Interviewer: What surface does the binder cover on this pimeloyl-ACP methyl ester carboxylesterase from Streptosporangiaceae?

Designer: A largely hydrophobic patch of strands and flanking helices. The binder pairs a strand with the target's and lays a helix on either side. All structures and outcomes here are computed, with predictions standing in for measurements.

Interviewer: The target sequence is MTMIESRGIAYDEAGRATGACADAVVLVHAGVADRRMWEHQFRTLAREHRVIRYDWRGHGESRDPGPEVCHHEDLLAVLDALHVRRAVLVGCSMGGGYGVEAALAAPGRVAGLALIGLPVRLVQPGTPV

The starting minibinder, our first template, is MSDLKIVMVIQGFEPYGDGPEMTEEIKKIYTKLLGKEVKVVTPEDYEEEFKEIDDEEEKADKIVSFILKKFLKEVEENQ

Predicted starting complex, target first:
Amino acid sequence: MTMIESRGIAYDEAGRATGACADAVVLVHAGVADRRMWEHQFRTLAREHRVIRYDWRGHGESRDPGPEVCHHEDLLAVLDALHVRRAVLVGCSMGGGYGVEAALAAPGRVAGLALIGLPVRLVQPGTPV
Amino acid sequence: MSDLKIVMVIQGFEPYGDGPEMTEEIKKIYTKLLGKEVKVVTPEDYEEEFKEIDDEEEKADKIVSFILKKFLKEVEENQ
Repeated sequence: MTMIESRGIAYDEAGRATGACADAVVLVHAGVADRRMWEHQFRTLAREHRVIRYDWRGHGESRDPGPEVCHHEDLLAVLDALHVRRAVLVGCSMGGGYGVEAALAAPGRVAGLALIGLPVRLVQPGTPV
Repeated sequence: MSDLKIVMVIQGFEPYGDGPEMTEEIKKIYTKLLGKEVKVVTPEDYEEEFKEIDDEEEKADKIVSFILKKFLKEVEENQ
């Protein structure tokens, strides 16, 4: 098990970077799941890309967050800790919302967004669901 | 203003998922929010290619992985 100790974030990484626009593909799980929902995508995409999946705090093997947690800031911290200058973010449901928030907060860090099943209500930074 | 090249939304995976009217609303919202045109795809666009797969979970996984492979190519090609 691999951990970003400063935030208590469990993650997996496979493959290597092959593109000029993005250093990694980062998979962000849905609120009812953890990083294991991406098993097929993680294995398949790693054949040609550097792929990262992580459990956002309060899920899977990551530690429980304090009340001040900011999940999109945790996402950006994952990029920093793993030396990802620019990523393609793939997010499902709430994980897609964190991806959008990260792209808005750090415009130079996100080369692409793929959003799966994103609820309309999760489109603004800081909007509760 | 940003390095964001492509935004793609994948819809239609759930019985309670996004209908056709939600597609246009989602495009409007994210286009305004991100300042970038949103491309929407549905798994139905690829169903014929994967119709031989009986297990619905396996089929969904393979379709999503196929869509993401194509998307990643487009990100690199979008100069």

How does L33Y + D61A + L72Y fare?

Designer: Predicted binding is weaker. Binder A61 loses the side-chain hydrogen bond to target Q41, while Y72, on the same helix, leaves target L45 and bonds to the D23 backbone. Y33's broader contacts apparently do not compensate.

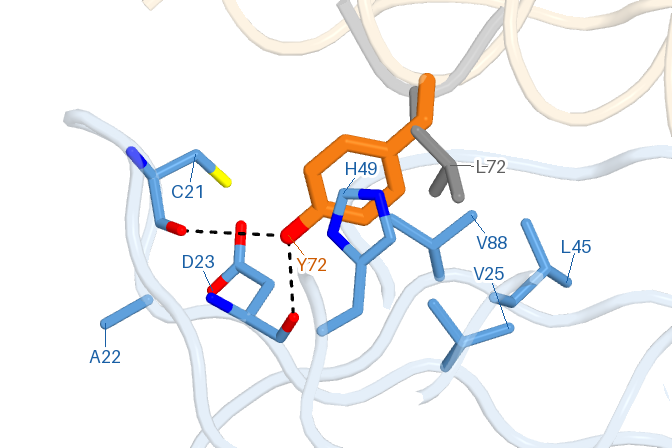
L72Y near target D23, V25 and L45, with the old side chain gray, the new orange and target residues blue. Throughout, dashed lines are the polar contacts of just the one model drawn; only those that persist from model to model count as bonds in the text.

Interviewer: And S2N + L4R + L68F?

Designer: That candidate is predicted to be neutral. The binder shifts, and its R4 gives up packing on target G112 and L113. The larger F68 adds target W38 and Q41, possibly an even trade.

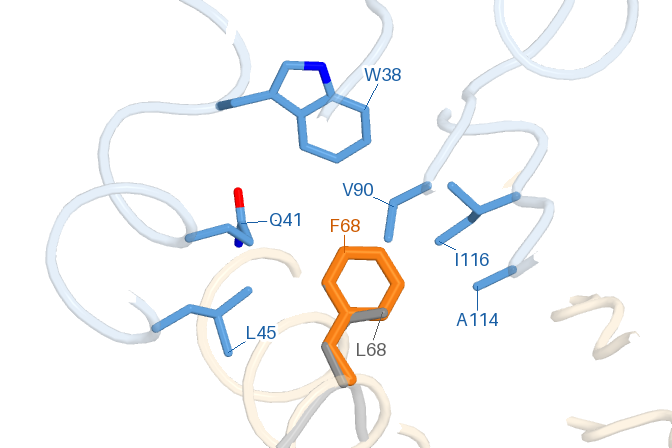
L68F with target W38, Q41, L45 and V90.

Interviewer: What about D3E + V7M + S65A?

Designer: The score hardly moves. Binder E3 loses the salt bridge to target R86, and A65 exchanges hydrogen bonds with target H40 and Q41 for packing on T44. Neither polar link looks essential.

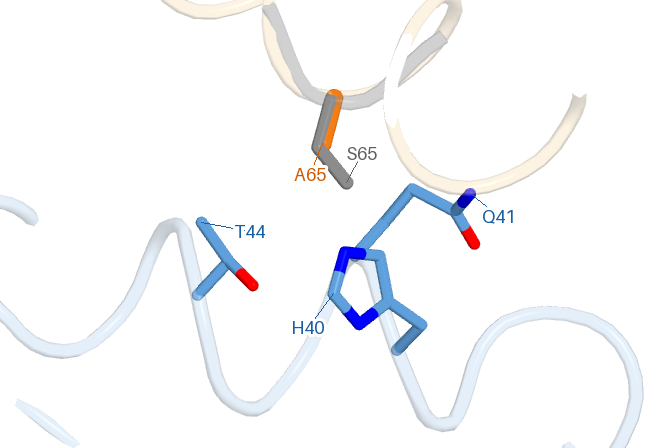
S65A with target H40, Q41 and T44.

Interviewer: M22T + F71V + L72I?

Designer: Predicted binding is about the same. Binder T22 leaves target V120, and V71 and I72 both lose target V88. The helix's new residues are still hydrophobic, which may be enough.

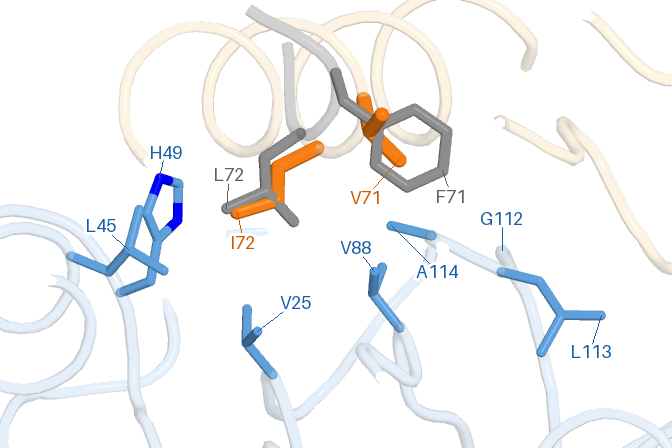
L72I + F71V with target V25, H49, V88 and A114.

Interviewer: What does M1S + D18Y + I26Q do?

Designer: It gives a predicted gain and becomes the template. The mutated residues explain little: binder S1 still only grazes target P107, Y18 has no stable partner, and Q26 loses the contact isoleucine had. The benefit may be indirect, since the binder's loop residue Y16 now packs against target M37 and I116 and hydrogen-bonds to Q41.

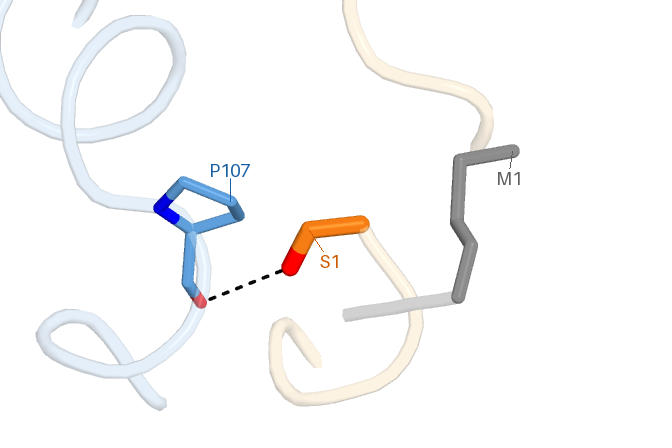
M1S near target P107, with the old binder laid onto the new pose.

Interviewer: I6F + I10T + L72F?

Designer: A large predicted loss. Binder T10 no longer pairs backbone to backbone with target G117, and Y16 loses target Q41 and I116. F72 keeps leucine's contacts and adds target V90, though its rigid ring may fit poorly.

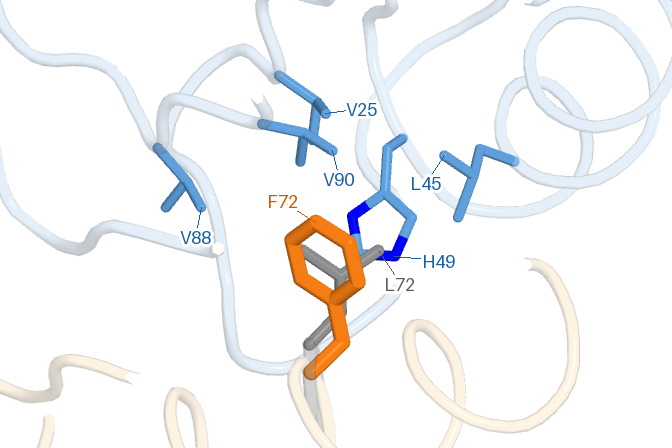
L72F with target V25, L45, V88 and V90.

Interviewer: How about V9L + D61N + S65Q?

Designer: It is inferior by the score. Binder L9 keeps target L115, but N61 and Q65 drop their hydrogen bonds to target Q41, and Y16 detaches. Disturbing that polar cluster may be the cost.

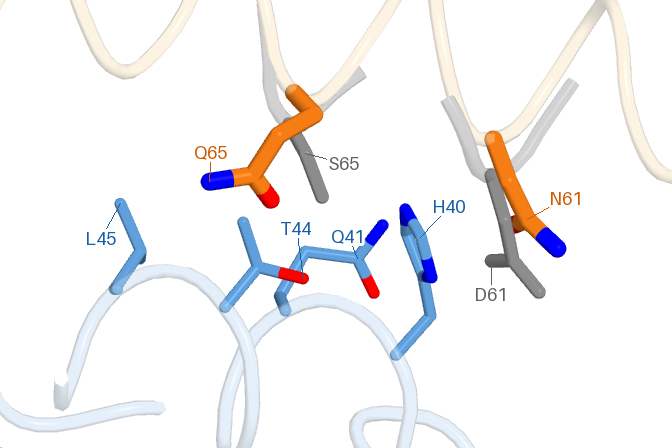
S65Q + D61N with target H40, Q41 and T44.

Interviewer: And Y30I + K62T + S65Q?

Designer: Predicted binding weakens. Binder Q65 does bond to target Q41 here, and T62 forfeits only a glancing contact. I30, however, trades target L115, L118 and P119 for V123, suggesting that tyrosine's broad ring is useful.

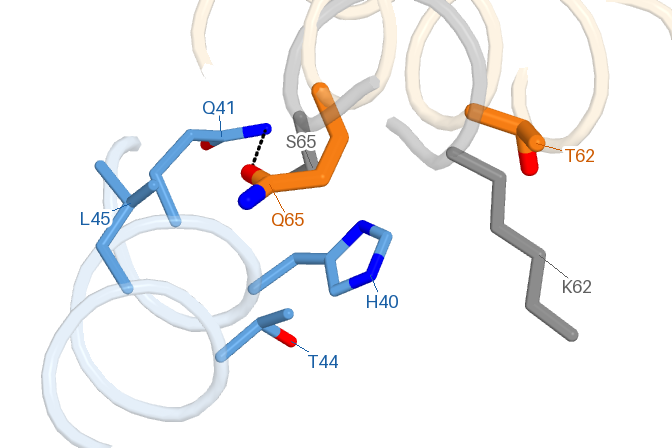
S65Q + K62T with target H40, Q41 and L45.

Interviewer: Y30D + L33Y + V75N?

Designer: The combination is predicted to be deleterious. The binder moves, its charged D30 finds no partner on a greasy surface, and Y33 merely brushes target L104. Polar N75 loses target A111, and binder Y16 disengages.

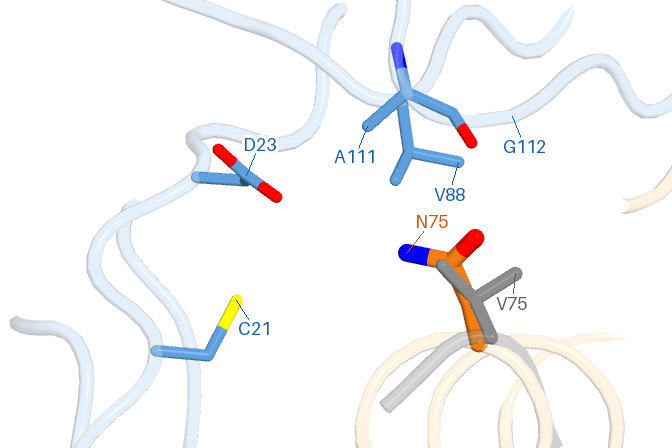
V75N with target V88 and A111.

Interviewer: What happens with I10Y + L34Y + E76A?

Designer: A predicted loss. The pose changes, with binder Y10 losing its strand pairing and Y34 nearly leaving target L104, perhaps because the rings are too bulky. A76 cannot keep glutamate's hydrogen bonds to the target's A20–A22 backbone.

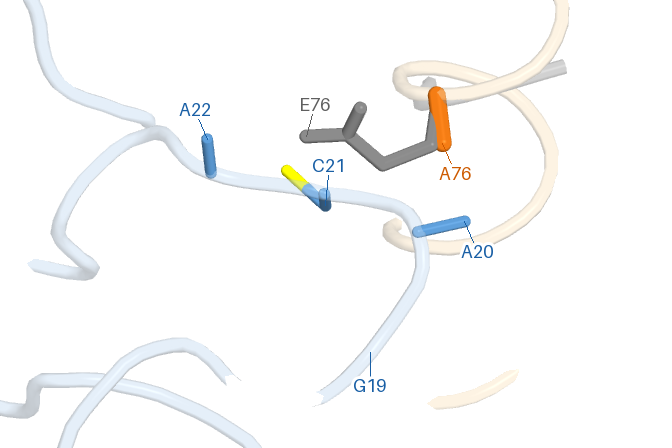
E76A with target A20, C21 and A22.

Interviewer: V9L + F71S + E76V?

Designer: This scores below the template. Binder L9 holds its contact, V76 retains only target C21, and S71 abandons target V88 and G112–A114. Since valine at 71 is tolerated, serine may be too small and polar.

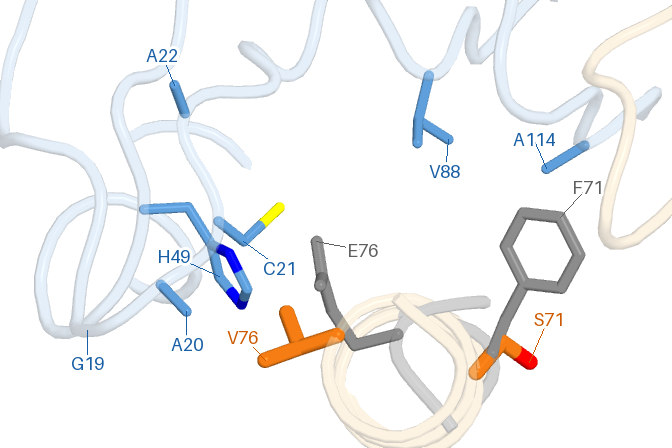
E76V + F71S with target C21, V88 and A114.

Interviewer: Q26E + S65E + L68F?

Designer: Predicted binding is much weaker. Binder E65 loses the hydrogen bonds to target H40 and Q41, and E26 sets a charge against hydrophobic target V120. F68 appears in a neutral candidate too, so I suspect the glutamates, or crowding between 65 and 68.

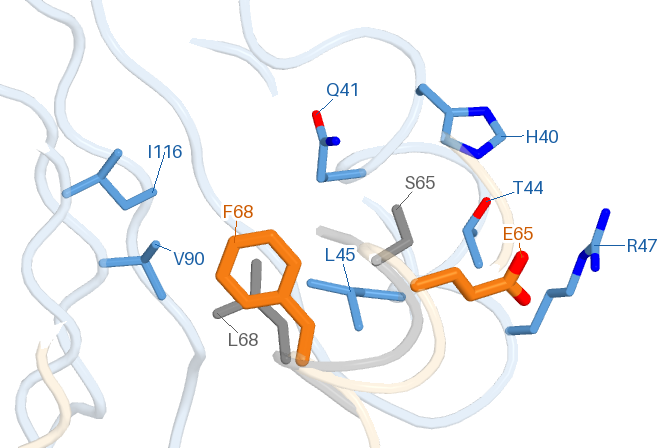
L68F + S65E with target H40, Q41, T44 and V90.

Interviewer: L34E + L72G + E76A?

Designer: It is far inferior by the score. Binder E34 leaves target L104 and L113, G72 has no side chain to cover target V25, L45 and V88, and A76 keeps just target A20. Stripping hydrophobic packing from both helices probably explains why the binder shifts.

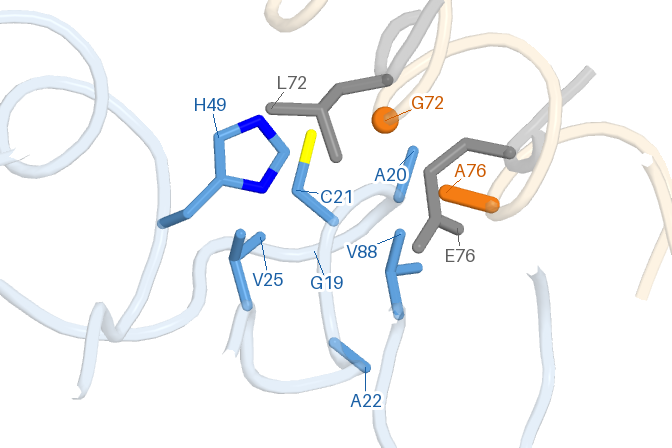
E76A + L72G with target A20, V25, H49 and V88.

Interviewer: K5Y + I10V + K69F?

Designer: No real predicted change. Binder V10 preserves isoleucine's strand pairing and packing, as suits a similar branched side chain. Y5 spreads over target A103, P107 and V110, and F69 over T44 and L45, without net benefit.

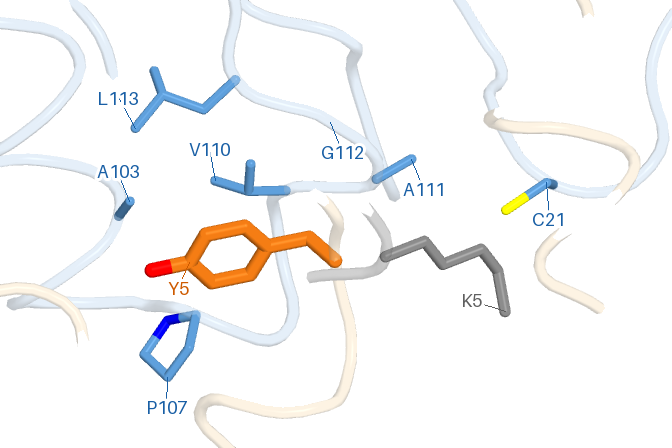
K5Y with target A103, P107, V110 and L113.

Interviewer: D3N + K62R + L72H?

Designer: Predicted binding falls. Binder N3 gains hydrogen bonds and R62 stays marginal. Like tyrosine, H72 bonds to target D23 and loses L45, seemingly a poor exchange on this hydrophobic patch.

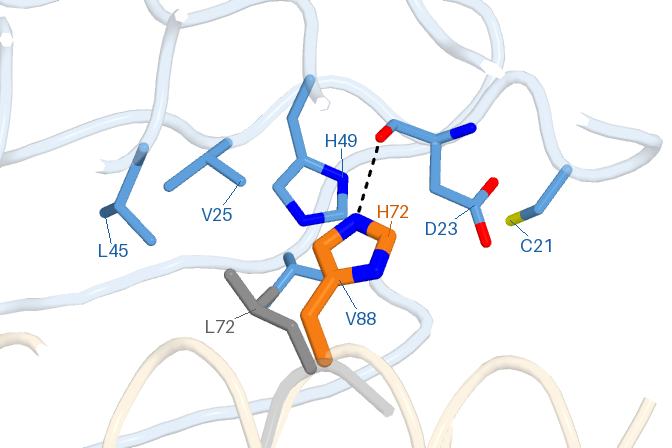
L72H with target D23, V25, L45 and V88.

Interviewer: L34V + K69R + V75T?

Designer: These are predicted to be deleterious together. Binder R69 forms a salt bridge with target E48, but the shorter V34 misses target L104 and L113, and T75 loosens from V88 and A111. Binder Y16 also lets go. Lost packing probably outweighs the charge pair.

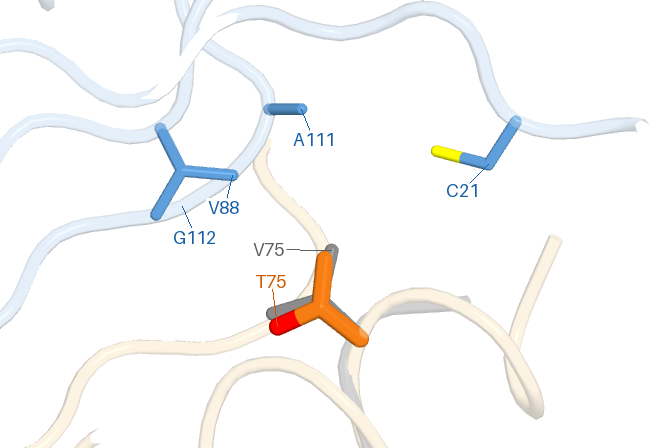
V75T with target V88 and A111.

Interviewer: S1D + D3N + L33N?

Designer: The score is essentially level. Binder D1 stays peripheral, N3 bonds to the target backbone at P107 and G108, and N33 only skims target L104. Leucine at 33 therefore looks dispensable.

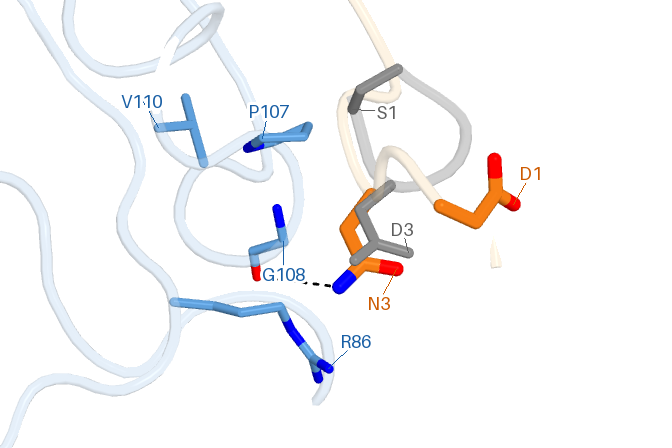
D3N + S1D with target R86, P107 and G108.

Interviewer: I29Y + V64L + E76K?

Designer: Predicted binding is stronger, and this becomes the template. Binder Y29 reaches target L122, where isoleucine had no lasting contact, and the longer L64 adds target I116. K76 swaps glutamate's backbone bonds for a hydrogen bond to target T18. Extra hydrophobic coverage plausibly helps, but no mutation can be credited alone.

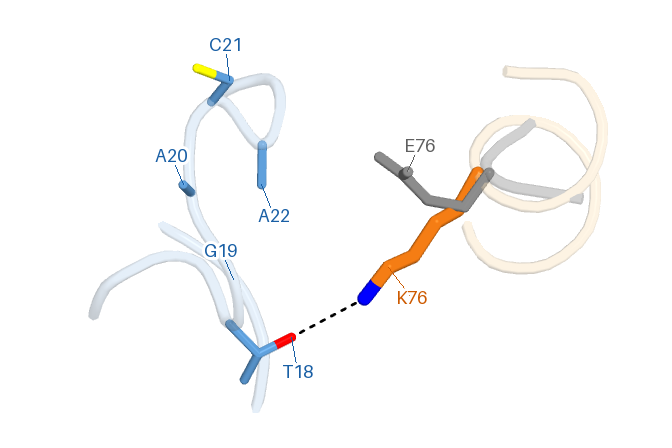
E76K with target T18, A20, C21 and A22.

Interviewer: Y18M + L64H + K69R?

Designer: That is predicted to be neutral. Binder M18 loses the hydrogen bond to target S93 that Y18 makes in this template, and H64 keeps target I116 but not Q41. R69 replaces a possible repulsion from target R47 with a salt bridge to E48, perhaps balancing those losses.

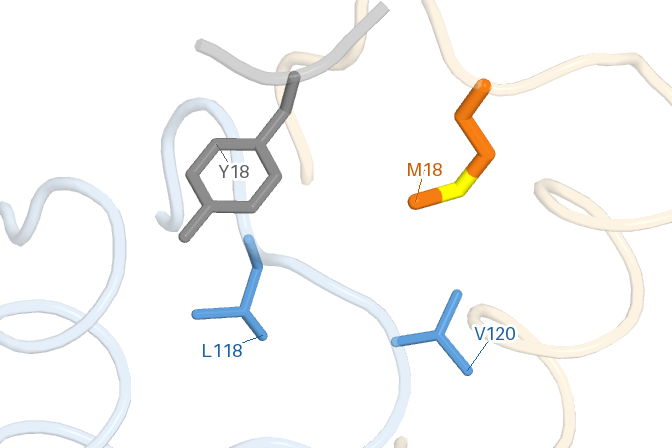
Y18M near target L118 and V120, with the old binder laid onto the new pose.

Interviewer: Which design comes out best?

Designer: The one carrying M1S + D18Y + I26Q and I29Y + V64L + E76K. It is far superior to the start by the score, with a confidently predicted interface.

Its sequence is SSDLKIVMVIQGFEPYGYGPEMTEEQKKYYTKLLGKEVKVVTPEDYEEEFKEIDDEEEKADKILSFILKKFLKEVKENQ

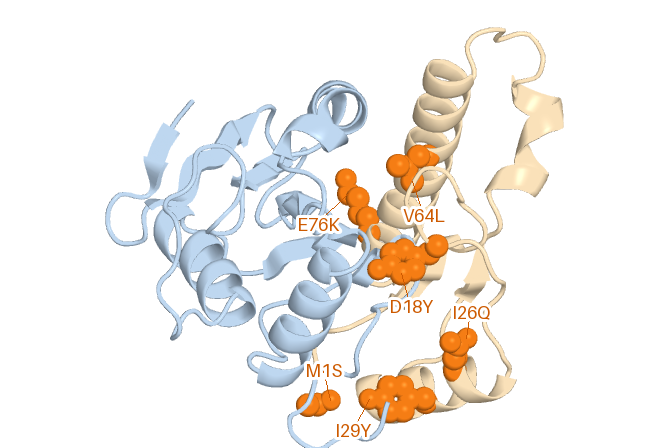
The final complex, target pale blue and binder pale orange, with side chains that differ from the start as orange spheres.

Interviewer: What does this target want from a binder?

Designer: Because mutations come in groups, each preference is an inference. The predictions favor backbone pairing of binder residues 4–10 with target V110–G117, with isoleucine or valine at 10. On one side, they favor binder Y29 and Y30 against target L122 and L118, and leucine at 34 against L104 and L113. On the other, they favor hydrophobic binder residues at 64, 68, 71, 72 and 75, though histidine is tolerated at 64, with leucine or isoleucine at 72. Near target H40 and Q41, keep aspartate at binder 61 and a small residue at 65, and leave Y16 room to reach target M37.

Avoid rings or glycine at binder 72, acids at 30 and 34, long polar side chains at 65, serine at 71 and polar replacements at 75. Added contacts alone do not assure a predicted gain.